User: This site on ribonuclease VapC from Thermoprotei mixes greasy and aromatic side chains with charges of both signs. A binder has to cover the former while finding partners, or water, for the latter. My starting point is a 92-residue minibinder.

Target: MTSYTEKVVIDTSYFVAYLNKRDRHHAEALKLSKVLENYHPYITDHILDELVTYFSYRVDRRHAASVAEAILKKIDEGGLDIVLADREILTQALTYLKKYDRDLSFTDCITLATMDQLATSHILTFDSDFDNVTLLKTRKRVVNIRWLY

Starting binder: NEEEIIDAALKKFVKKFSLKELLKIIKAMFKKIVKKAKKGEPDEEEMAFLKTLLRITYMVFKEEDSPELDELLKIPEKFYDLKQKVEAKQAQ

How does it meet that surface?

Expert: Mainly through helices 3 and 4. Binder Arg55, Tyr58, Leu73, Pro76 and Tyr80 lie against a patch that includes target Val143, Trp147, Leu148 and Tyr149. Binder Lys62, Glu63 and Glu77 form salt bridges with target Glu6, Lys140 and Arg141, respectively. All structures and binding effects here come from prediction, not laboratory measurement. Each variant is compared with the template, the best design so far.

User: Do Tyr58 to Pro and Leu73 to Asp together make the binder bind better?

Expert: No, predicted binding is far worse, and the template stays. Tyr58, in helix 3, hydrogen-bonds to target His122 and rests against it, Val143 and Leu148. Leu73, in helix 4, covers target Arg141 and Val143. The variant cannot be placed reliably. Proline may disrupt the helix and aspartate may resist burial, but their effects cannot be separated.

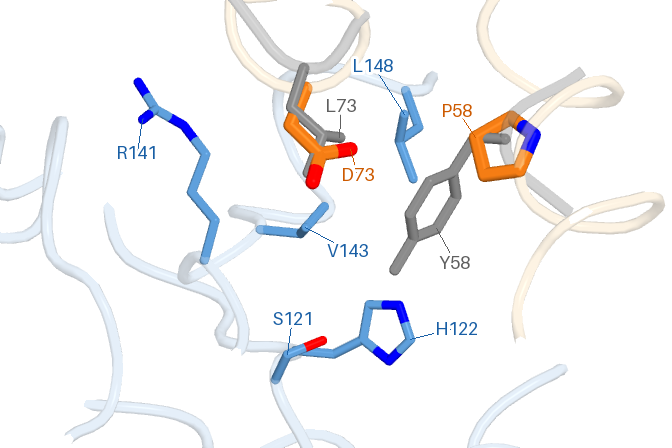
Tyr58 to Pro and Leu73 to Asp, laid onto the template's pose near target His122, Arg141, Val143 and Leu148, with old side chains gray, new ones orange and target residues blue. In every panel, a dashed line is a polar contact in that particular model; the text counts only contacts that most of the models share.

User: Met59 to Leu: keep or toss, binding-wise?

Expert: Either, as predicted binding is about the same, so the template retains methionine. From helix 3, Met59 only grazes target Tyr39, Leu148 and Tyr149. Leucine makes no lasting contact, so there is apparently little to lose.

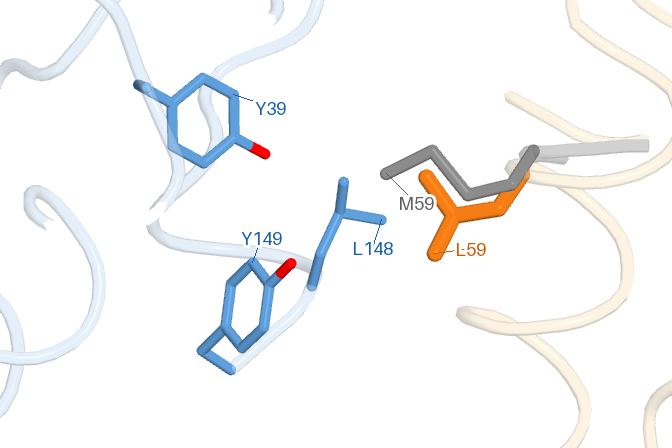
Met59 to Leu, with target Tyr39, Leu148 and Tyr149.

User: Does Met59 to Phe compromise recognition of the target?

Expert: No, predicted recognition improves greatly, and this becomes the template. Phenylalanine settles against target Glu6, His122 and Leu148, suggesting that a broad, rigid ring fills space that methionine and leucine leave open. Elsewhere, binder Pro76 gains contact with target Leu148, Leu73 loses target Val143, and Lys51 moves away from the like charge of target Lys31.

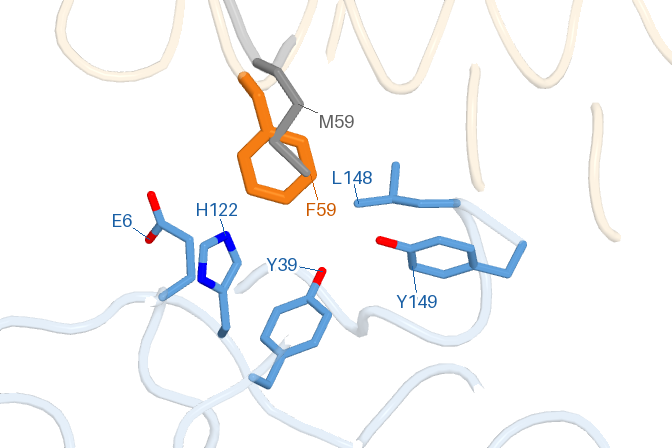
Met59 to Phe, with target Glu6, Tyr39, His122, Leu148 and Tyr149.

User: How would you classify Lys74 to Asp with Pro76 to Val: affinity-enhancing, affinity-reducing or neutral?

Expert: Strongly affinity-enhancing in the prediction, and both helix 4 swaps enter the template. Lys74 has no stable partner, whereas aspartate forms a salt bridge with target Arg141. Pro76 touches target Leu148, while valine rests on Trp147 and restores a backbone NH to the helix. Binder Leu73 regains target Val143 and Glu77 regains its bridge to Arg141, though Phe59 slips off target His122. Either swap, or both, could account for the gain.

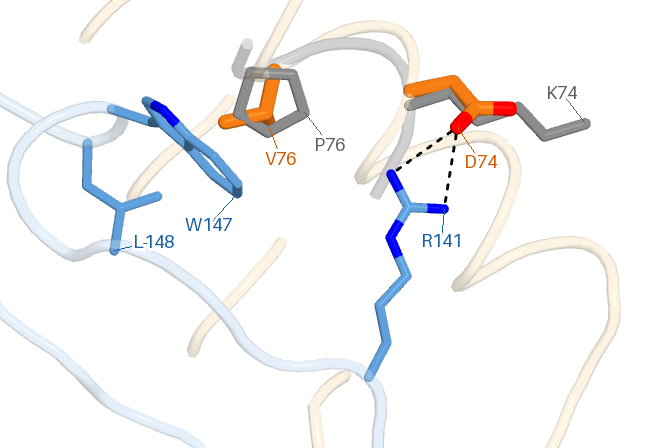
Lys74 to Asp and Pro76 to Val, with target Arg141, Trp147 and Leu148.

User: What happens to affinity when Tyr80 to Arg is introduced?

Expert: Predicted affinity falls, so tyrosine stays. In helix 4, Tyr80 hydrogen-bonds to target Glu28 and Arg146 and lies against Arg146 and Trp147. Arginine keeps the Trp147 contact and bridges to target Asp131, but gives up the rest. Binder Lys83 also loses its hydrogen bond to the backbone of target Tyr149. The new salt bridge seems a poor trade for the ring and its hydroxyl.

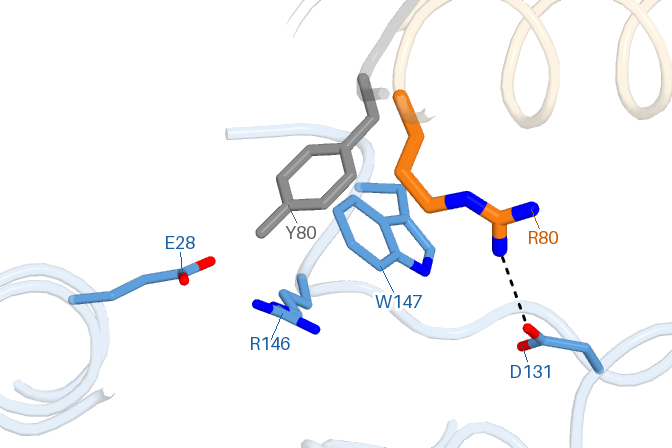
Tyr80 to Arg, with target Glu28, Asp131, Arg146 and Trp147.

User: Does Asp70 to Gln combined with Tyr80 to Arg improve binding?

Expert: No, it is predicted to bind worse, and neither is adopted. Asp70, in helix 4, hydrogen-bonds through its backbone to target Arg141, and glutamine also bonds to that residue. Arg80 again trades target Glu28 and Arg146 for Asp131, while binder Val76 and Glu77 come off target Trp147. The position 80 swap alone could explain the decline.

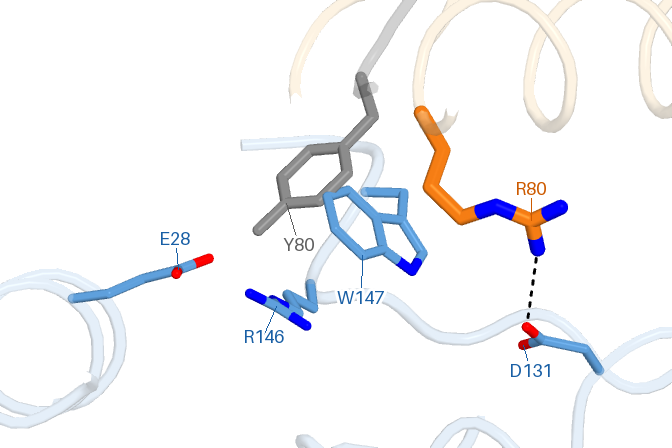
Tyr80 to Arg in this variant, with target Glu28, Asp131, Arg146 and Trp147.

User: Keep or toss Lys51 to Met?

Expert: Either; computed binding hardly moves, and lysine stays. Lys51, in helix 3, touches target Tyr149 and sits near the positive Lys31. Methionine removes that like-charge pairing and reaches target Leu148 as well as Tyr149. The contacts look better, so they do not explain the flat result.

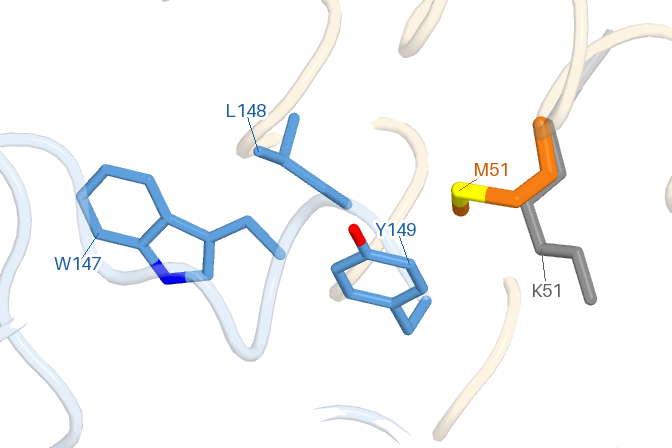
Lys51 to Met, with target Trp147, Leu148 and Tyr149.

User: Is recognition compromised by Arg55 to Glu?

Expert: Yes, severely in the prediction, so the template keeps arginine. Arg55 extends from helix 3 along target Leu148 and Tyr149 and hydrogen-bonds to the Leu148 backbone. With glutamate, no trustworthy binding arrangement emerges. It is shorter, oppositely charged and unable to donate a hydrogen bond to a backbone carbonyl, any of which could matter.

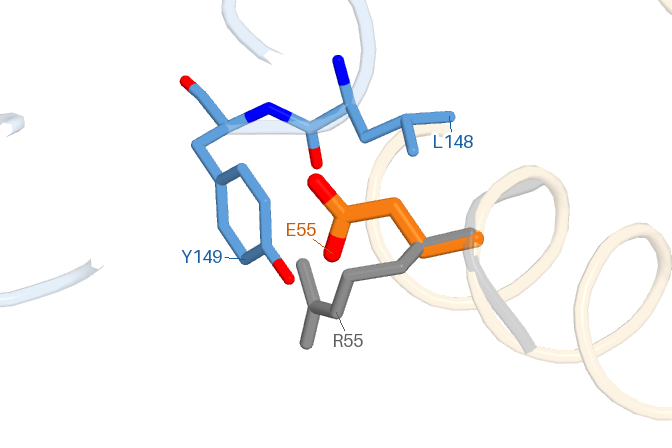
Arg55 to Glu, laid onto the template's pose beside target Leu148 and Tyr149.

User: Is Leu73 to Asp with Tyr80 to Trp enhancing, reducing or neutral for affinity?

Expert: Sharply reducing, by prediction, and both are dropped. The binder's position becomes uncertain, so there are no dependable new contacts. Aspartate puts a charge where leucine covers target Val143, and tryptophan lacks the hydroxyl that tyrosine offers target Glu28 and Arg146. Both variants containing Asp73 fare very poorly, which casts suspicion on it without clearing tryptophan.

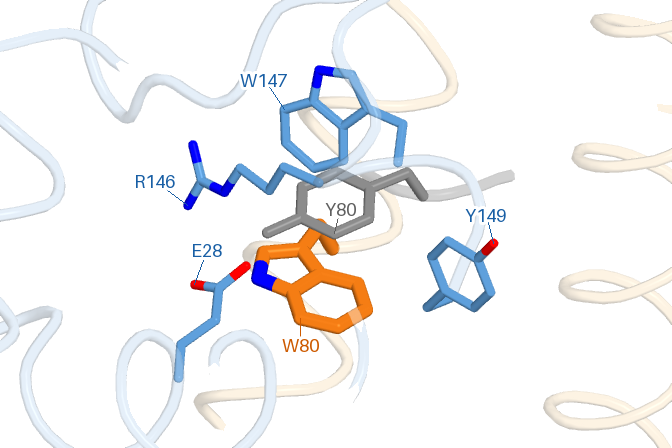
Tyr80 to Trp in this variant, with target Glu28, Arg146, Trp147 and Tyr149.

User: What happens to affinity with Leu10 to His and Gln84 to Tyr?

Expert: Predicted affinity falls steeply, and the template stands. Position 10, in helix 1, stays clear of the target either way. Gln84, in helix 4, just brushes target Glu28, whereas tyrosine leans on target Arg24, and the binder shifts. Tyr58 loses its hydrogen bond to target His122, meeting Trp147 and the Asn144 backbone instead. Binder Arg55 loses its bond to target Leu148, and Lys51 leaves target Tyr149.

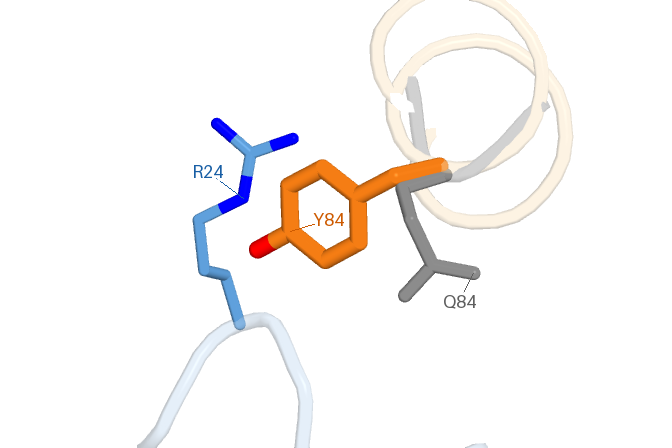
Gln84 to Tyr near target Arg24, with the old binder laid onto the new pose.

User: Do Arg55 to Thr and Tyr58 to His give better binding?

Expert: No, modelled binding is much worse, and both are discarded. The prediction finds no convincing placement. Threonine probably cannot match arginine's reach to the target Leu148 backbone, and histidine offers less surface than tyrosine to target His122, Val143 and Leu148. The loss cannot be assigned to just one of them.

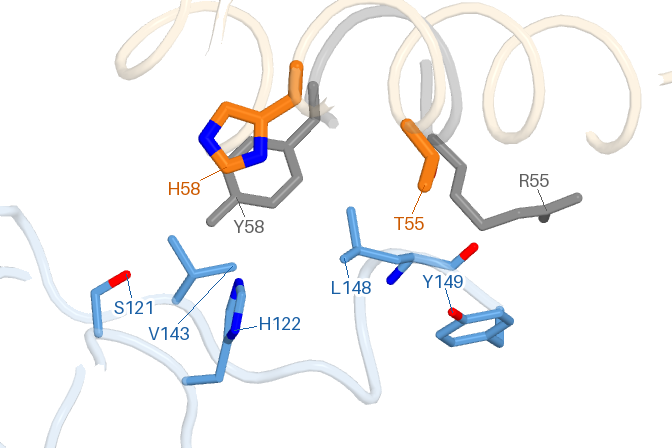
Arg55 to Thr and Tyr58 to His, laid onto the template's pose near target His122, Val143, Leu148 and Tyr149.

User: Thr52 to Val plus Gln84 to Tyr: keep or toss?

Expert: Toss; predicted binding worsens greatly. Neither threonine nor valine at position 52, in helix 3, holds a target contact. Tyr84 again meets target Arg24, with the same shift and the same broken bonds from binder Arg55 and Tyr58. Seeing this with different companion swaps suggests that Tyr84 draws the binder out of place, though it is never tested alone.

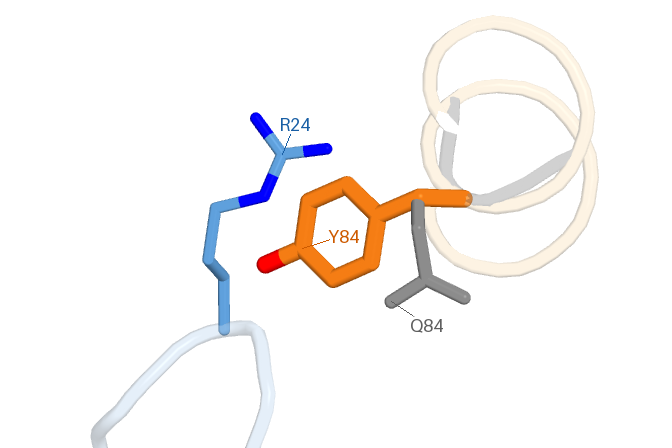
Gln84 to Tyr in this variant, near target Arg24, with the old binder laid onto the new pose.

User: Does Glu77 to Asp with Tyr80 to Arg compromise recognition?

Expert: Yes, predicted recognition suffers, so neither is kept. Aspartate at 77, in helix 4, preserves the bridge to target Arg141 and avoids the like charge of Asp131, but loses contact with Trp147, as does binder Val76. Arg80 pairs with target Asp131 as before. Added contacts from binder Lys51 and Phe59 evidently do not make up the difference.

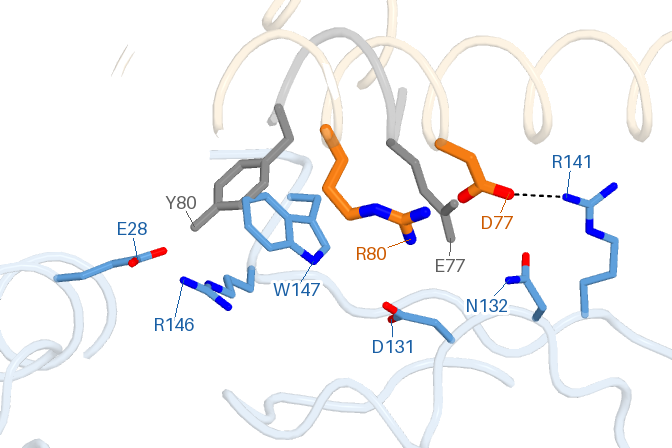
Glu77 to Asp and Tyr80 to Arg, with target Glu28, Asp131, Arg141, Arg146 and Trp147.

User: How would you classify Ile6 to Phe together with Lys51 to Met?

Expert: Neutral for predicted affinity, leaving the template as it is. Binder position 6, in helix 1, engages the target with neither side chain. Met51 again adds target Leu148 to its Tyr149 contact, with no more benefit than it brings alone.

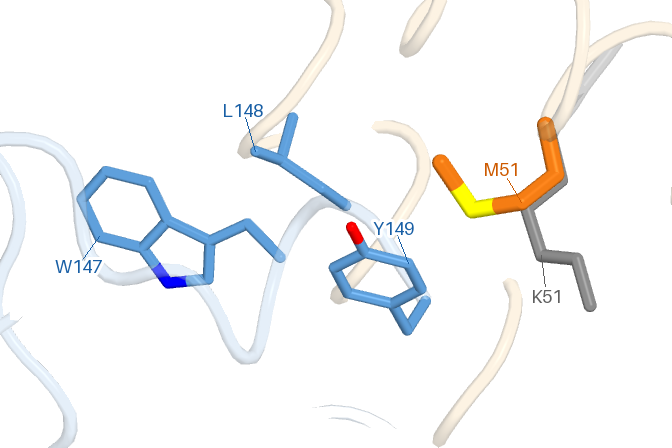
Lys51 to Met in this variant, with target Trp147, Leu148 and Tyr149.

User: What does Glu68 to Asp do to affinity?

Expert: Computed affinity holds steady, and glutamate stays. This helix 4 position has no persistent target contact before or after, and the swap shortens the side chain while preserving its charge.

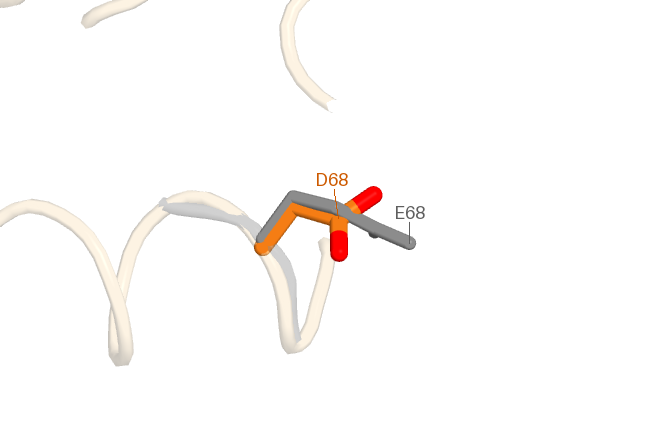
Glu68 to Asp, with no target residue close enough to be drawn.

User: Does Asp70 to Gln on its own make the binder bind better?

Expert: No, predicted binding stays about the same, so aspartate remains. The backbone hydrogen bond to target Arg141 gives way to a glancing contact, suggesting that bond is dispensable. This also points to Arg80 as the liability in their earlier pairing.

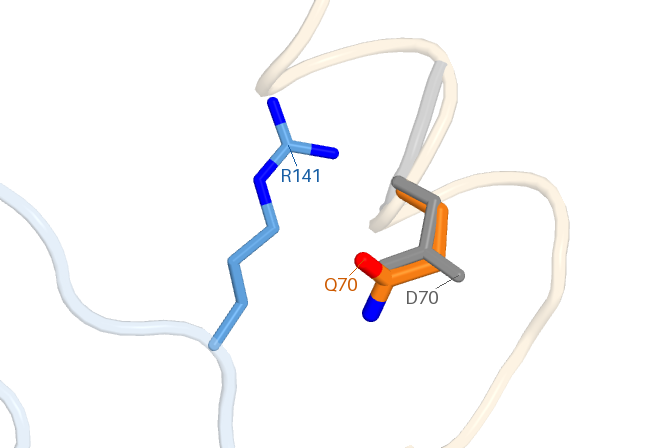
Asp70 to Gln, with target Arg141.

User: And Tyr80 to Arg with Leu82 to Val, keep or toss?

Expert: Toss; binding is predicted to worsen. Position 82, in helix 4, has no regular target partner as leucine or valine. Arg80 keeps target Trp147 and gains Asp131 but forfeits Glu28 and Arg146, while binder Lys83 loses its bond to target Tyr149. This matches the arginine swap alone.

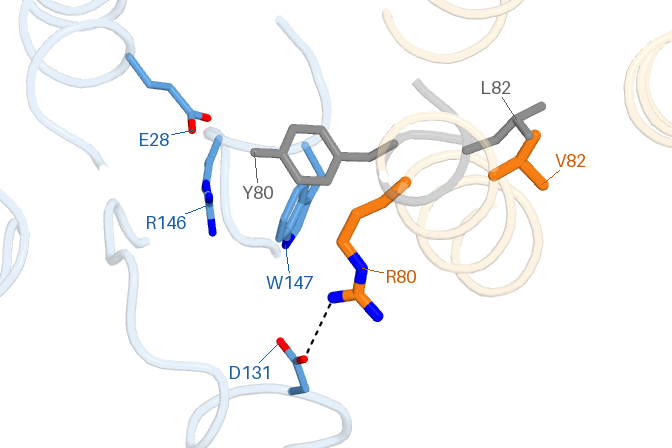
Tyr80 to Arg and Leu82 to Val, with target Glu28, Asp131, Arg146 and Trp147.

User: Which design comes out best overall?

Expert: The one carrying Met59 to Phe, Lys74 to Asp and Pro76 to Val. It is predicted to bind far better than the start, with a confidently modelled interface.

Final binder: NEEEIIDAALKKFVKKFSLKELLKIIKAMFKKIVKKAKKGEPDEEEMAFLKTLLRITYFVFKEEDSPELDELLDIVEKFYDLKQKVEAKQAQ

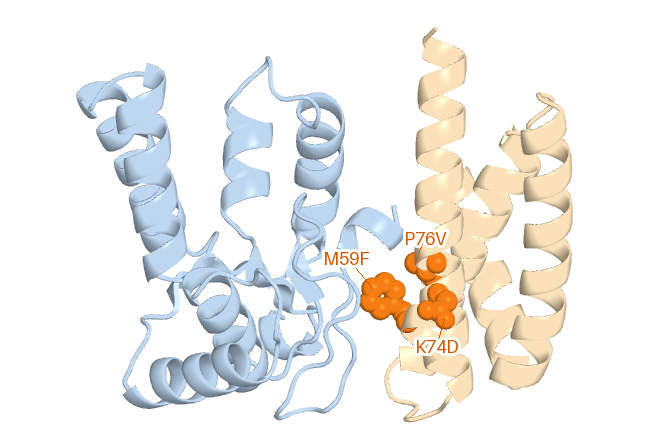
The whole final complex, with the target pale blue, the binder pale orange and the side chains that differ from the start as orange spheres.

User: So what does this target want from a binder?

Expert: The predictions favor close coverage of the target's Val143, Trp147, Leu148 and Tyr149, surrounded by matched polar groups. On binder helix 3, that means a long hydrogen-bond donor at 55, as arginine provides, and an aromatic ring at 59. On helix 4, they favor tyrosine at 80 over arginine, and the combination of an acid at 74, facing target Arg141, with valine at 76, against Trp147. Tyr58 and nonpolar Leu73 look worth preserving, though they are only changed alongside other swaps. The salt bridges from binder Lys62, Glu63 and Glu77 persist, but their worth is not isolated.

Binder positions 51, 68 and 70 tolerate the swaps tried. The predictions argue against glutamate at 55, arginine at 80 and, less directly, aspartate at 73 or tyrosine at 84. A new contact at the edge appears to be a poor bargain when it costs the established ring contacts and hydrogen bonds.